# Shaping a nanobody against an ABM domain

The surface this nanobody covers on its target, an ABM domain-containing protein, is a largely helical patch of leucines, aromatic rings and small polar side chains, bordered by strand and loop residues. All structures and effects on binding here come from computational prediction, so they are plausible estimates rather than measurements.

Target sequence: MYLYVVKWNIHPDKLDAYLNWLNGVIPRTLGIPGVVEFRGYRGLLGASQIVATYEFASLLDWSAWFTHEDNQKVLSELYGVSLNAVGELWGPSPAVPAPIRPGK

Starting nanobody: QWQLVESGGGLVQAGGSLRLSCTASGFTFPPNIMGWYRQTAGNEREWVALISSDGSTDYADSVKGRFTISRDNAKNTVYLQMNSLKPEDTAVYYCTAFVWDSDREGHLYWGQGTPVTVSS

Structure prediction before any mutation:
């Protein structure tokens, strides 16, 4: 499992543009093959107001998704309506290769 | 200025072998992921193989068992050993590098491509 994590703050002077962008963005990114799971988070403690996560079964699936022209366009648009946007790719840990759920 | 320098392409008979190499230089940060992408004459495009800095690898189903990617982190060089070559492997092979800098998300860089022709 590979996790692509995108974190950002909404540009304070561009809220209307951000909300308009947000309104159609999820179908555009999830319309591209390869995403196993997508999650959104609101930052309650820390530097980022918004976190989105995309799960992939393989590095090649992430690469195909990441470099797809539709996704690249979405990312470019995000940079226009956000501050401090950061993307990170996380691979499986050798020490913890599968999720652990306590009490299972 | 960054460079991705590819070598090892050429003409080979079906069943033969080639070894591609690509050296990354001039990047502010070492490439986190390197690998190979190919485009056939029919404009079919696919990621072939990727290798991360920790040595983790991933392959397209079409090349699993025949191709092996490796890297030398000290030289920032990635290799693609291509065995049991088939005519459908004929393509331009592009070296790629994903580089994460301290500023934003990762950037994708492409080499100029090295042609591989597999004759039947």
């Amino acid at each position: 499992m590979y996790l692509y994590v995108v974190k950002w703050n909404i540009h304070p002077d561009k809220l209307d543009a951000y909300l308009n962008w947000l309104n159609g963005v999820i179908p555009r990114t999830l319309g591209i093959p390869g995403v196993v799971e997508f999650r959104g988070y609101r930052g309650l403690l820390g530097a980022s107001q918004i976190v989105a996560t995309y799960e992939f079964a393989s590095l090649l699936d992430w690469s195909a998704w990441f470099t797809h022209e539709d996704n690249q366009k979405v990312l470019s648009e995000l940079y226009g309506v956000s501050l401090n946007a950061v993307g990170e790719l996380w691979g499986p840990s050798p020490a913890v290769p599968a999720p652990i759920r306590p009490g299972k | 200025q960054w460079q991705l320098v590819e070598s090892g392409g050429g003409l080979v008979q079906a069943g033969g072998s080639l070894r591609l190499s690509c050296t990354a230089s001039g990047f502010t940060f070492p490439p986190n992921i390197m690998g190979w992408y190919r485009q056939t004459a029919g404009n079919e495009r696919e990621w072939v193989a990727l290798i991360s800095s920790d040595g983790s690898t991933d392959y397209a189903d079409s090349v699993k068992g025949r191709f092996t990617i490796s890297r030398d982190n000290a030289k920032n060089t990635v290799y693609l050993q291509m065995n049991s070559l088939k005519p459908e492997d004929t393509a331009v092979y592009y070296c790629t590098a994903f580089v994460w800098d301290s500023d934003r998300e990762g950037h994708l860089y492409w080499g100029q491509g090295t042609p591989v022709t597999v004759s039947s």

Numbering runs sequentially along each chain, without an antibody scheme. At the outset, the binder's framework W47 and CDR2 residues L50 and D58 gather around target L60. In CDR3, F98, W100 and L108 between them cover target W62, F66 and T67, while binder E105 hydrogen-bonds to target Y4 and Y79.

Every mutation is in the binder. Each trial is built on and compared with the incumbent, the best design so far.

## Trial 1: D58→I

Is D58→I predicted to improve recognition of the target? No, recognition worsens. The CDR2 aspartate hydrogen-bonds to target S58 and the backbone of target L59 and L60. Isoleucine's side chain cannot make these bonds, which may be why the variant has no reliable placement.

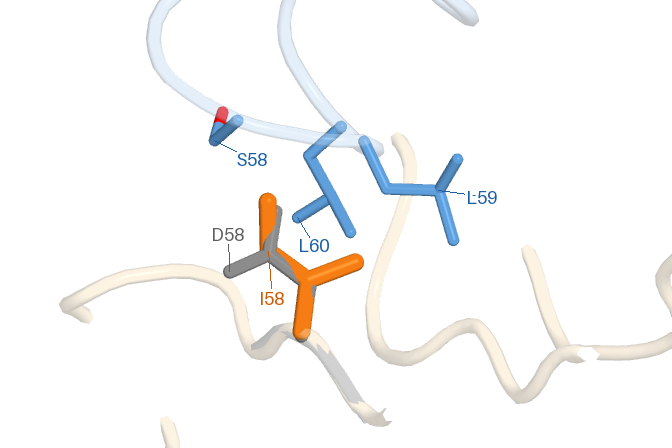
D58→I beside target S58, L59 and L60, laid onto the earlier pose, with the old side chain gray, the new one orange and target residues blue. In every panel, a dashed line is a polar contact in that particular model; the description keeps to bonds found in a majority of the models.

## Trial 2: F98→L

Does the F98→L variant represent an improvement in modelled binding? No, a regression. The CDR3 phenylalanine rests against target W62, F66 and T67, whereas the leucine variant cannot be positioned with confidence. Leucine is still hydrophobic, so the likely loss is the broad ring that meets the target's aromatics.

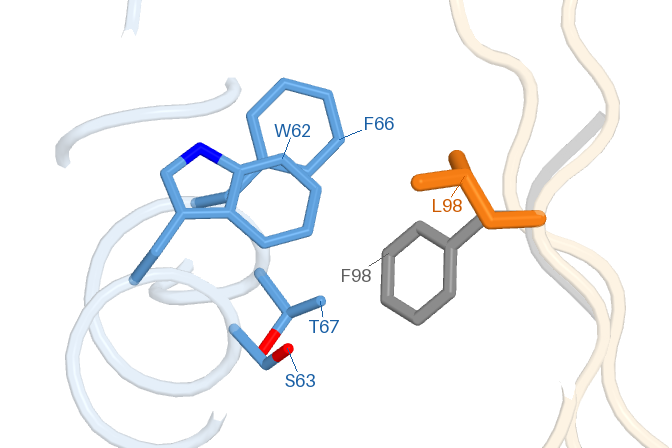
F98→L among target W62, S63, F66 and T67.

## Trial 3: D58→Q, F98→L and E105→I

Would you expect D58→Q, F98→L and E105→I to improve or spoil binding? They are predicted to spoil it. No dependable complex emerges. Two mutations disturb the sites just tested, and the third removes the CDR3 carboxylate that bonds to target Y4 and Y79. F98→L is harmful alone, so the cost of the others is unknown.

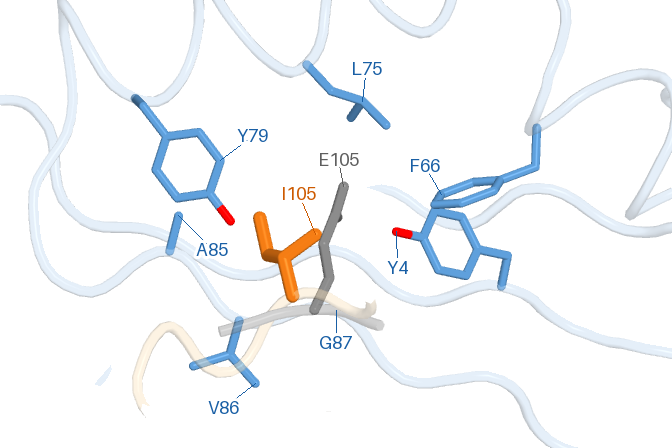
E105→I with target Y4, F66, L75 and Y79 among its neighbours.

## Trial 4: S52→T

In which direction does S52→T push predicted binding? Upward, and the variant becomes the incumbent. The CDR2 serine has no lasting contact, while threonine just grazes target L59. Its extra methyl group may add a little packing or steady the loop, though so faint a contact hardly explains the gain.

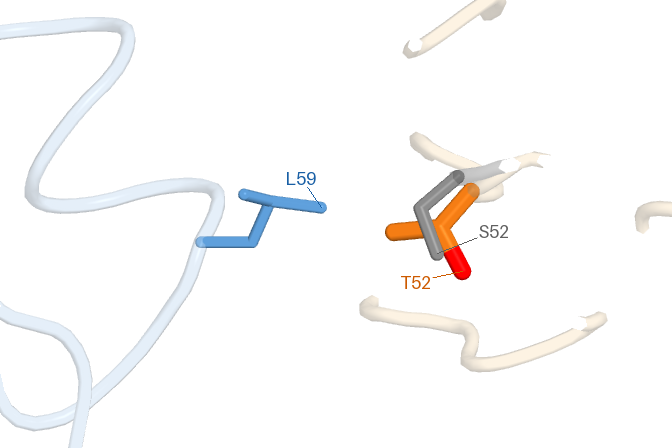
S52→T next to target L59.

## Trial 5: L50→K

Is computed binding impaired by L50→K? Yes, severely. Binder L50 lies against target L59 and L60, and the lysine variant finds no convincing fit. A long, positively charged side chain is probably costly to bury against two leucines.

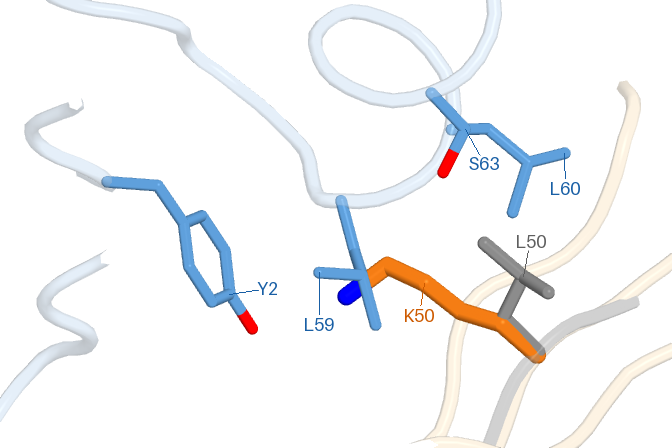
L50→K laid onto the earlier pose, near target Y2, L59, L60 and S63.

## Trial 6: Y59→L

Does Y59→L confer improved recognition? No; predicted recognition is essentially unaffected, and the incumbent keeps Y59. Either side chain at this CDR2 position only brushes target L60, suggesting a peripheral role. Elsewhere, binder E105 gains a hydrogen bond to target Y79, while binder W47 loses its packing against target L60.

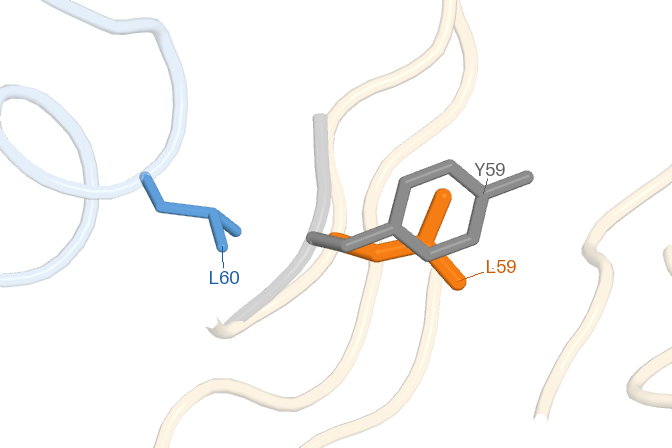
Binder Y59→L beside target L60.

## Trial 7: L50→N

Does the L50→N variant represent an improvement? No; modelled binding is about the same, so L50 stays. Leucine meets target L59 and L60, while asparagine meets only L60 and the binder shifts. Binder I33 and Y37 now reach target L60, with Y37 bonding to its backbone. In exchange, binder W47 leaves target S63 and A64, and binder D58 loses its bond to target S58. These changes may offset one another, accommodating a compact, uncharged polar residue.

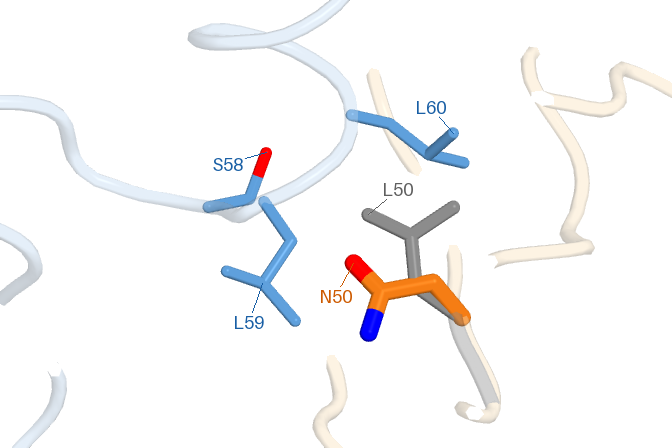
L50→N near target S58, L59 and L60, with the old binder laid onto the new pose.

## Trial 8: L50→I, T52→S and R104→I

Do L50→I, T52→S and R104→I tend to improve or spoil binding? In the prediction they spoil it badly. The set reshapes the side chain against target L59 and L60, undoes the helpful threonine, and replaces a CDR3 arginine that leans on target V86. The new arrangement is uncertain, and the loss cannot be assigned to one mutation.

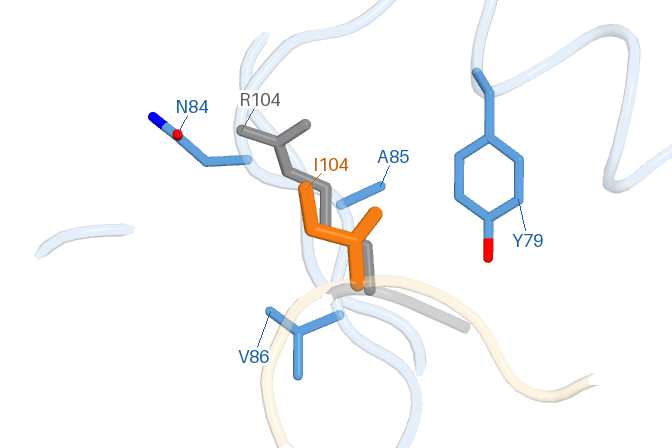
R104→I beside target Y79, N84, A85 and V86.

## Trial 9: R104→Y

Which way does R104→Y push expected binding? Steeply downward. Arginine lies along target V86, but with tyrosine no trustworthy complex is found. This isolates position 104 as sensitive: a rigid ring may be unable to replace arginine's flexible reach or its charge.

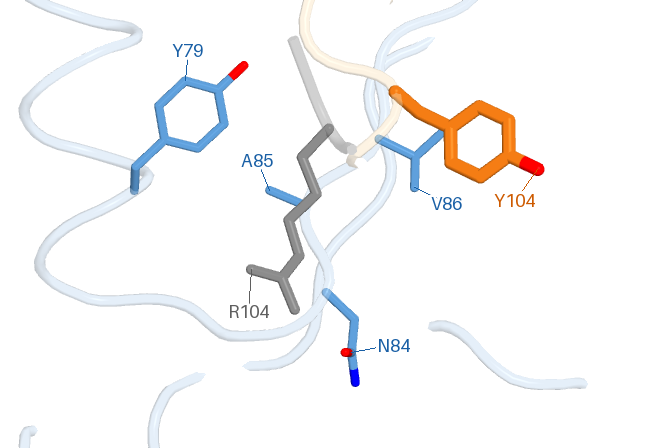
R104→Y beside target Y79, N84, A85 and V86.

## Trial 10: S56→I, F98→Y and D103→R

Is binding impaired by S56→I, F98→Y and D103→R? Not at all; it is predicted to be enhanced, and all three enter the incumbent. Y98 keeps the ring against target W62 and F66, gives up packing on target T67 and adds a hydrogen bond to target S63. Binder I56 skims target Y2 as serine did, and R103 lightly meets target A85, where aspartate had no stable partner.

Binder E105 also gains bonds to target Y4 and Y79 and packing against G87, while binder W100 loses its bond to that glycine's backbone. The new hydroxyl is an attractive explanation, but no variant tests it alone.

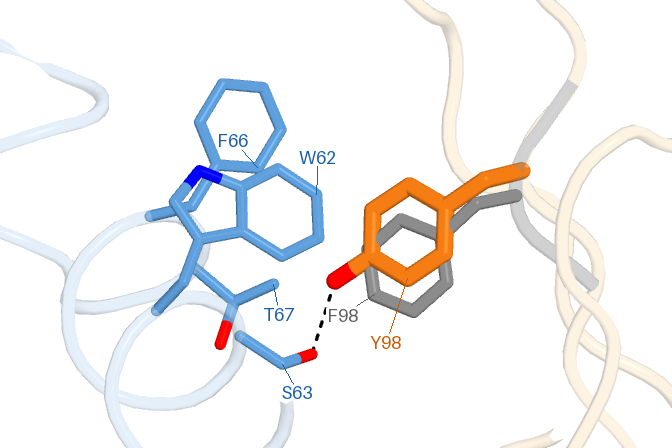
F98→Y among target W62, S63, F66 and T67.

## Trial 11: I33→R, L50→W and D58→N

Do I33→R, L50→W and D58→N confer improved recognition? No, computed recognition worsens greatly, leaving no credible binding geometry. Arginine brings charge to a CDR1 position at the fringe of target L59, W62 and L89. Tryptophan adds bulk against target L59 and L60, and asparagine removes the charge from the group bonding to their backbone. Any of these could contribute.

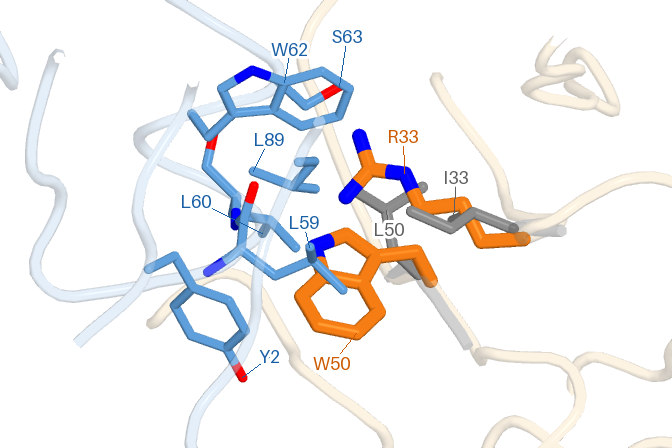
I33→R and L50→W laid onto the earlier pose, near target L59, L60, W62 and L89.

## Trial 12: L50→W, I56→W and L108→T

Does the variant with L50→W, I56→W and L108→T represent an improvement? No, a large regression in predicted binding. Two bulky rings replace side chains near target L59, L60 and Y2, and CDR3 loses the leucine resting on target T67. Crowding and lost packing are plausible causes, but the complex is too uncertain to tell.

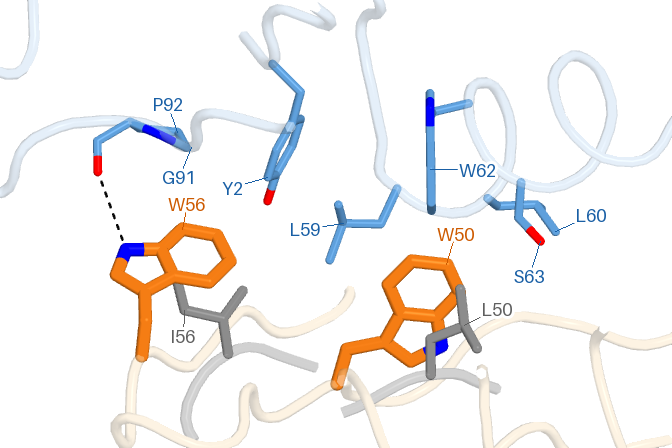
L50→W and I56→W with target residues including Y2, L59, L60 and W62.

## Trial 13: D58→M, Y98→L and R104→Q

Can you tell whether D58→M, Y98→L and R104→Q improve or spoil binding? They are expected to spoil it severely, and the binder sits differently. Position 58 leaves target S58, L59 and L60 for W21 and G24. Position 98 leaves target W62, S63 and F66 and merely grazes P27. Q104 has no consistent contact, where arginine skimmed target A85 to G87. Removing polar and aromatic anchors together probably costs the binder its original site.

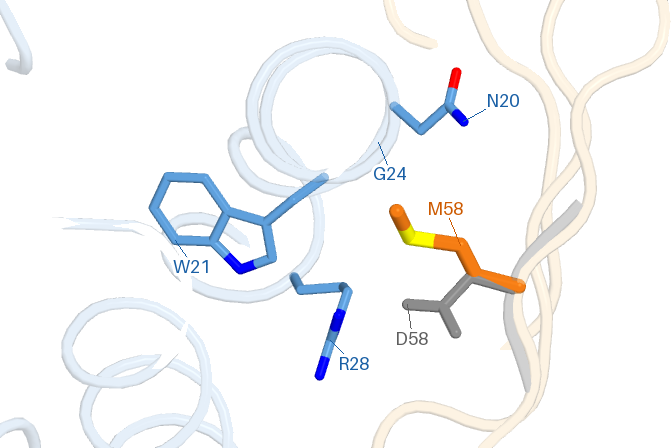
D58→M near target N20, W21, G24 and R28, with the old binder laid onto the new pose.

## Trial 14: I33→R, I56→M and R103→M

In which direction do I33→R, I56→M and R103→M push modelled binding? Far downward. The original residues make only glancing contacts: I33 with target L59, W62 and L89, I56 with target Y2, and R103 with target A85. Even so, the variant cannot be placed reliably. Arginine beside a hydrophobic patch is a suspect shared with trial 11, though neither trial isolates it.

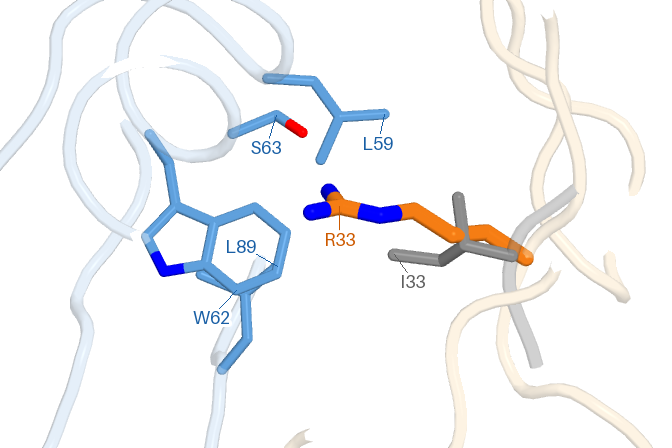
I33→R laid onto the earlier pose, near target L59, W62, S63 and L89.

## Trial 15: Y98→V

Is predicted binding impaired by Y98→V? Yes, greatly. Valine still meets target W62 but loses target F66 and the hydrogen bond to S63. It seems too short to span the patch. Binder E105 also loses contacts with target Y4 and G87. New contacts from binder I33 to target W62, and from binder R104 to target V86 and G87, do not compensate.

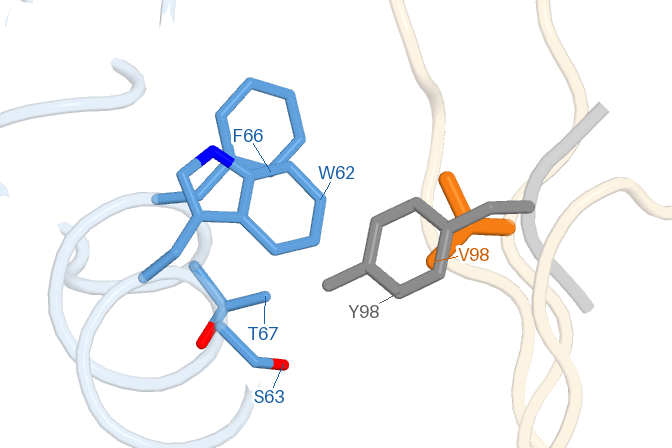
Y98→V among target W62, S63, F66 and T67.

## Trial 16: S102→G

Does S102→G reduce the binder's predicted affinity? No, it raises it, and G102 joins the incumbent. Neither residue holds a contact with the target, so the effect looks indirect: glycine may let CDR3 bend more favorably. Binder R104 gains packing against target Y79 and a backbone-to-backbone hydrogen bond with target G87, and binder Y98 settles against target S63. Binder E105 gives up its bond to target Y4 and its packing against G87.

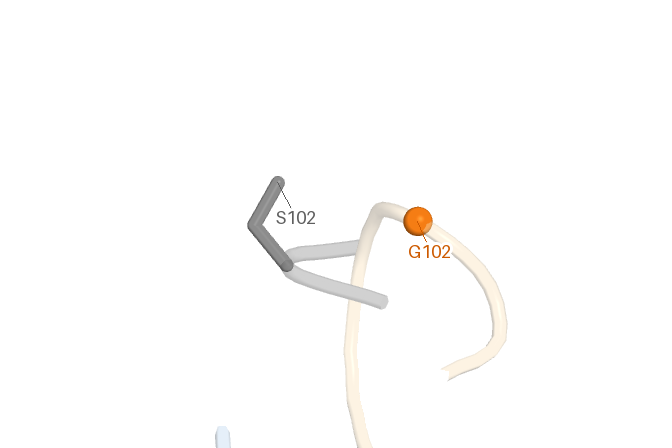
S102→G, with the old binder laid onto the new pose and no target residue close enough to draw.

## Trial 17: F29→S, Y98→L and R104→G

Do F29→S, Y98→L and R104→G confer improved recognition? No, modelled recognition worsens sharply. L98 retains target W62 and F66 but loses T67 and S63, including the hydrogen bond. G104 only skims the target, losing arginine's packing against Y79 and its backbone bond with G87. Binder W47 does pick up target T67. Position 29 in CDR1 has no persistent contact either way, so the CDR3 losses are the likelier cause.

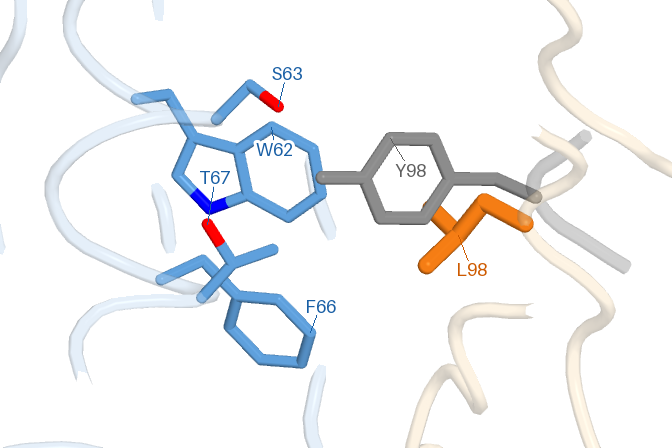
Y98→L among target W62, S63, F66 and T67.

## Trial 18: Y98→D

Does the Y98→D variant represent an improvement in computed binding? No, a major regression. Tyrosine covers target W62, S63, F66 and T67, while the aspartate variant has no well-defined place on the target. Aspartate can accept hydrogen bonds, but its short, charged side chain probably suits this aromatic surface poorly.

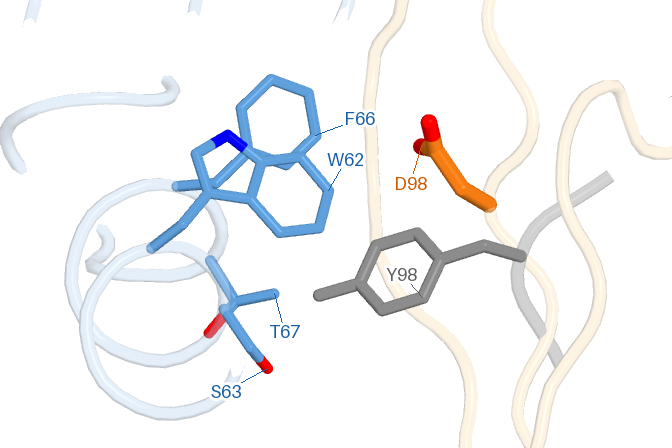
Y98→D among target W62, S63, F66 and T67.

## The resulting design

The best design overall comes from trial 16. It carries S52→T, S56→I, F98→Y, S102→G and D103→R, has a confidently modelled interface, and is predicted to bind far better than the start.

Final nanobody: QWQLVESGGGLVQAGGSLRLSCTASGFTFPPNIMGWYRQTAGNEREWVALITSDGITDYADSVKGRFTISRDNAKNTVYLQMNSLKPEDTAVYYCTAYVWDGRREGHLYWGQGTPVTVSS

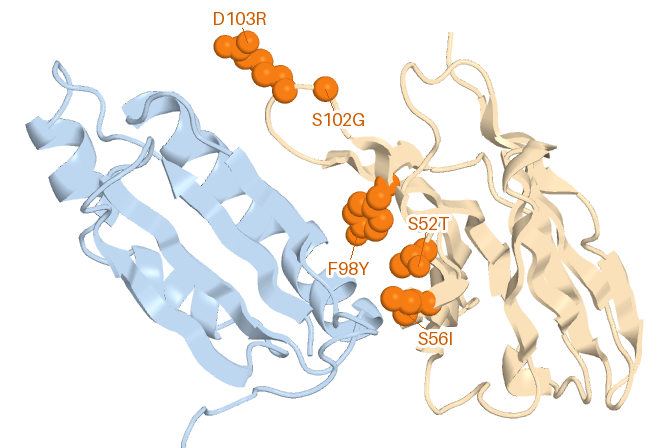
The whole final complex, with the target pale blue, the binder pale orange and side chains that differ from the start as orange spheres.

## What this target wants from a binder

The predictions favor an aromatic ring at binder position 98, spanning target W62 and F66, with tyrosine also bonding to S63. They favor aspartate at binder position 58, bonded to target S58 and the backbone of L59 and L60, and arginine at 104, lying against target Y79 and pairing its backbone with G87.

Binder position 50 suits a modest, uncharged side chain against target L60, either leucine or asparagine. Binder I33, W47, E105 and L108 complete the interface, though none is tested alone. Threonine at 52 and glycine at 102 help despite little or no direct contact.

The clearest things to avoid, by these predictions, are leucine, valine or aspartate at 98, isoleucine at 58, lysine at 50 and tyrosine at 104. Arginine at 33 and tryptophan at 50 also warrant caution, although they appear only alongside other mutations.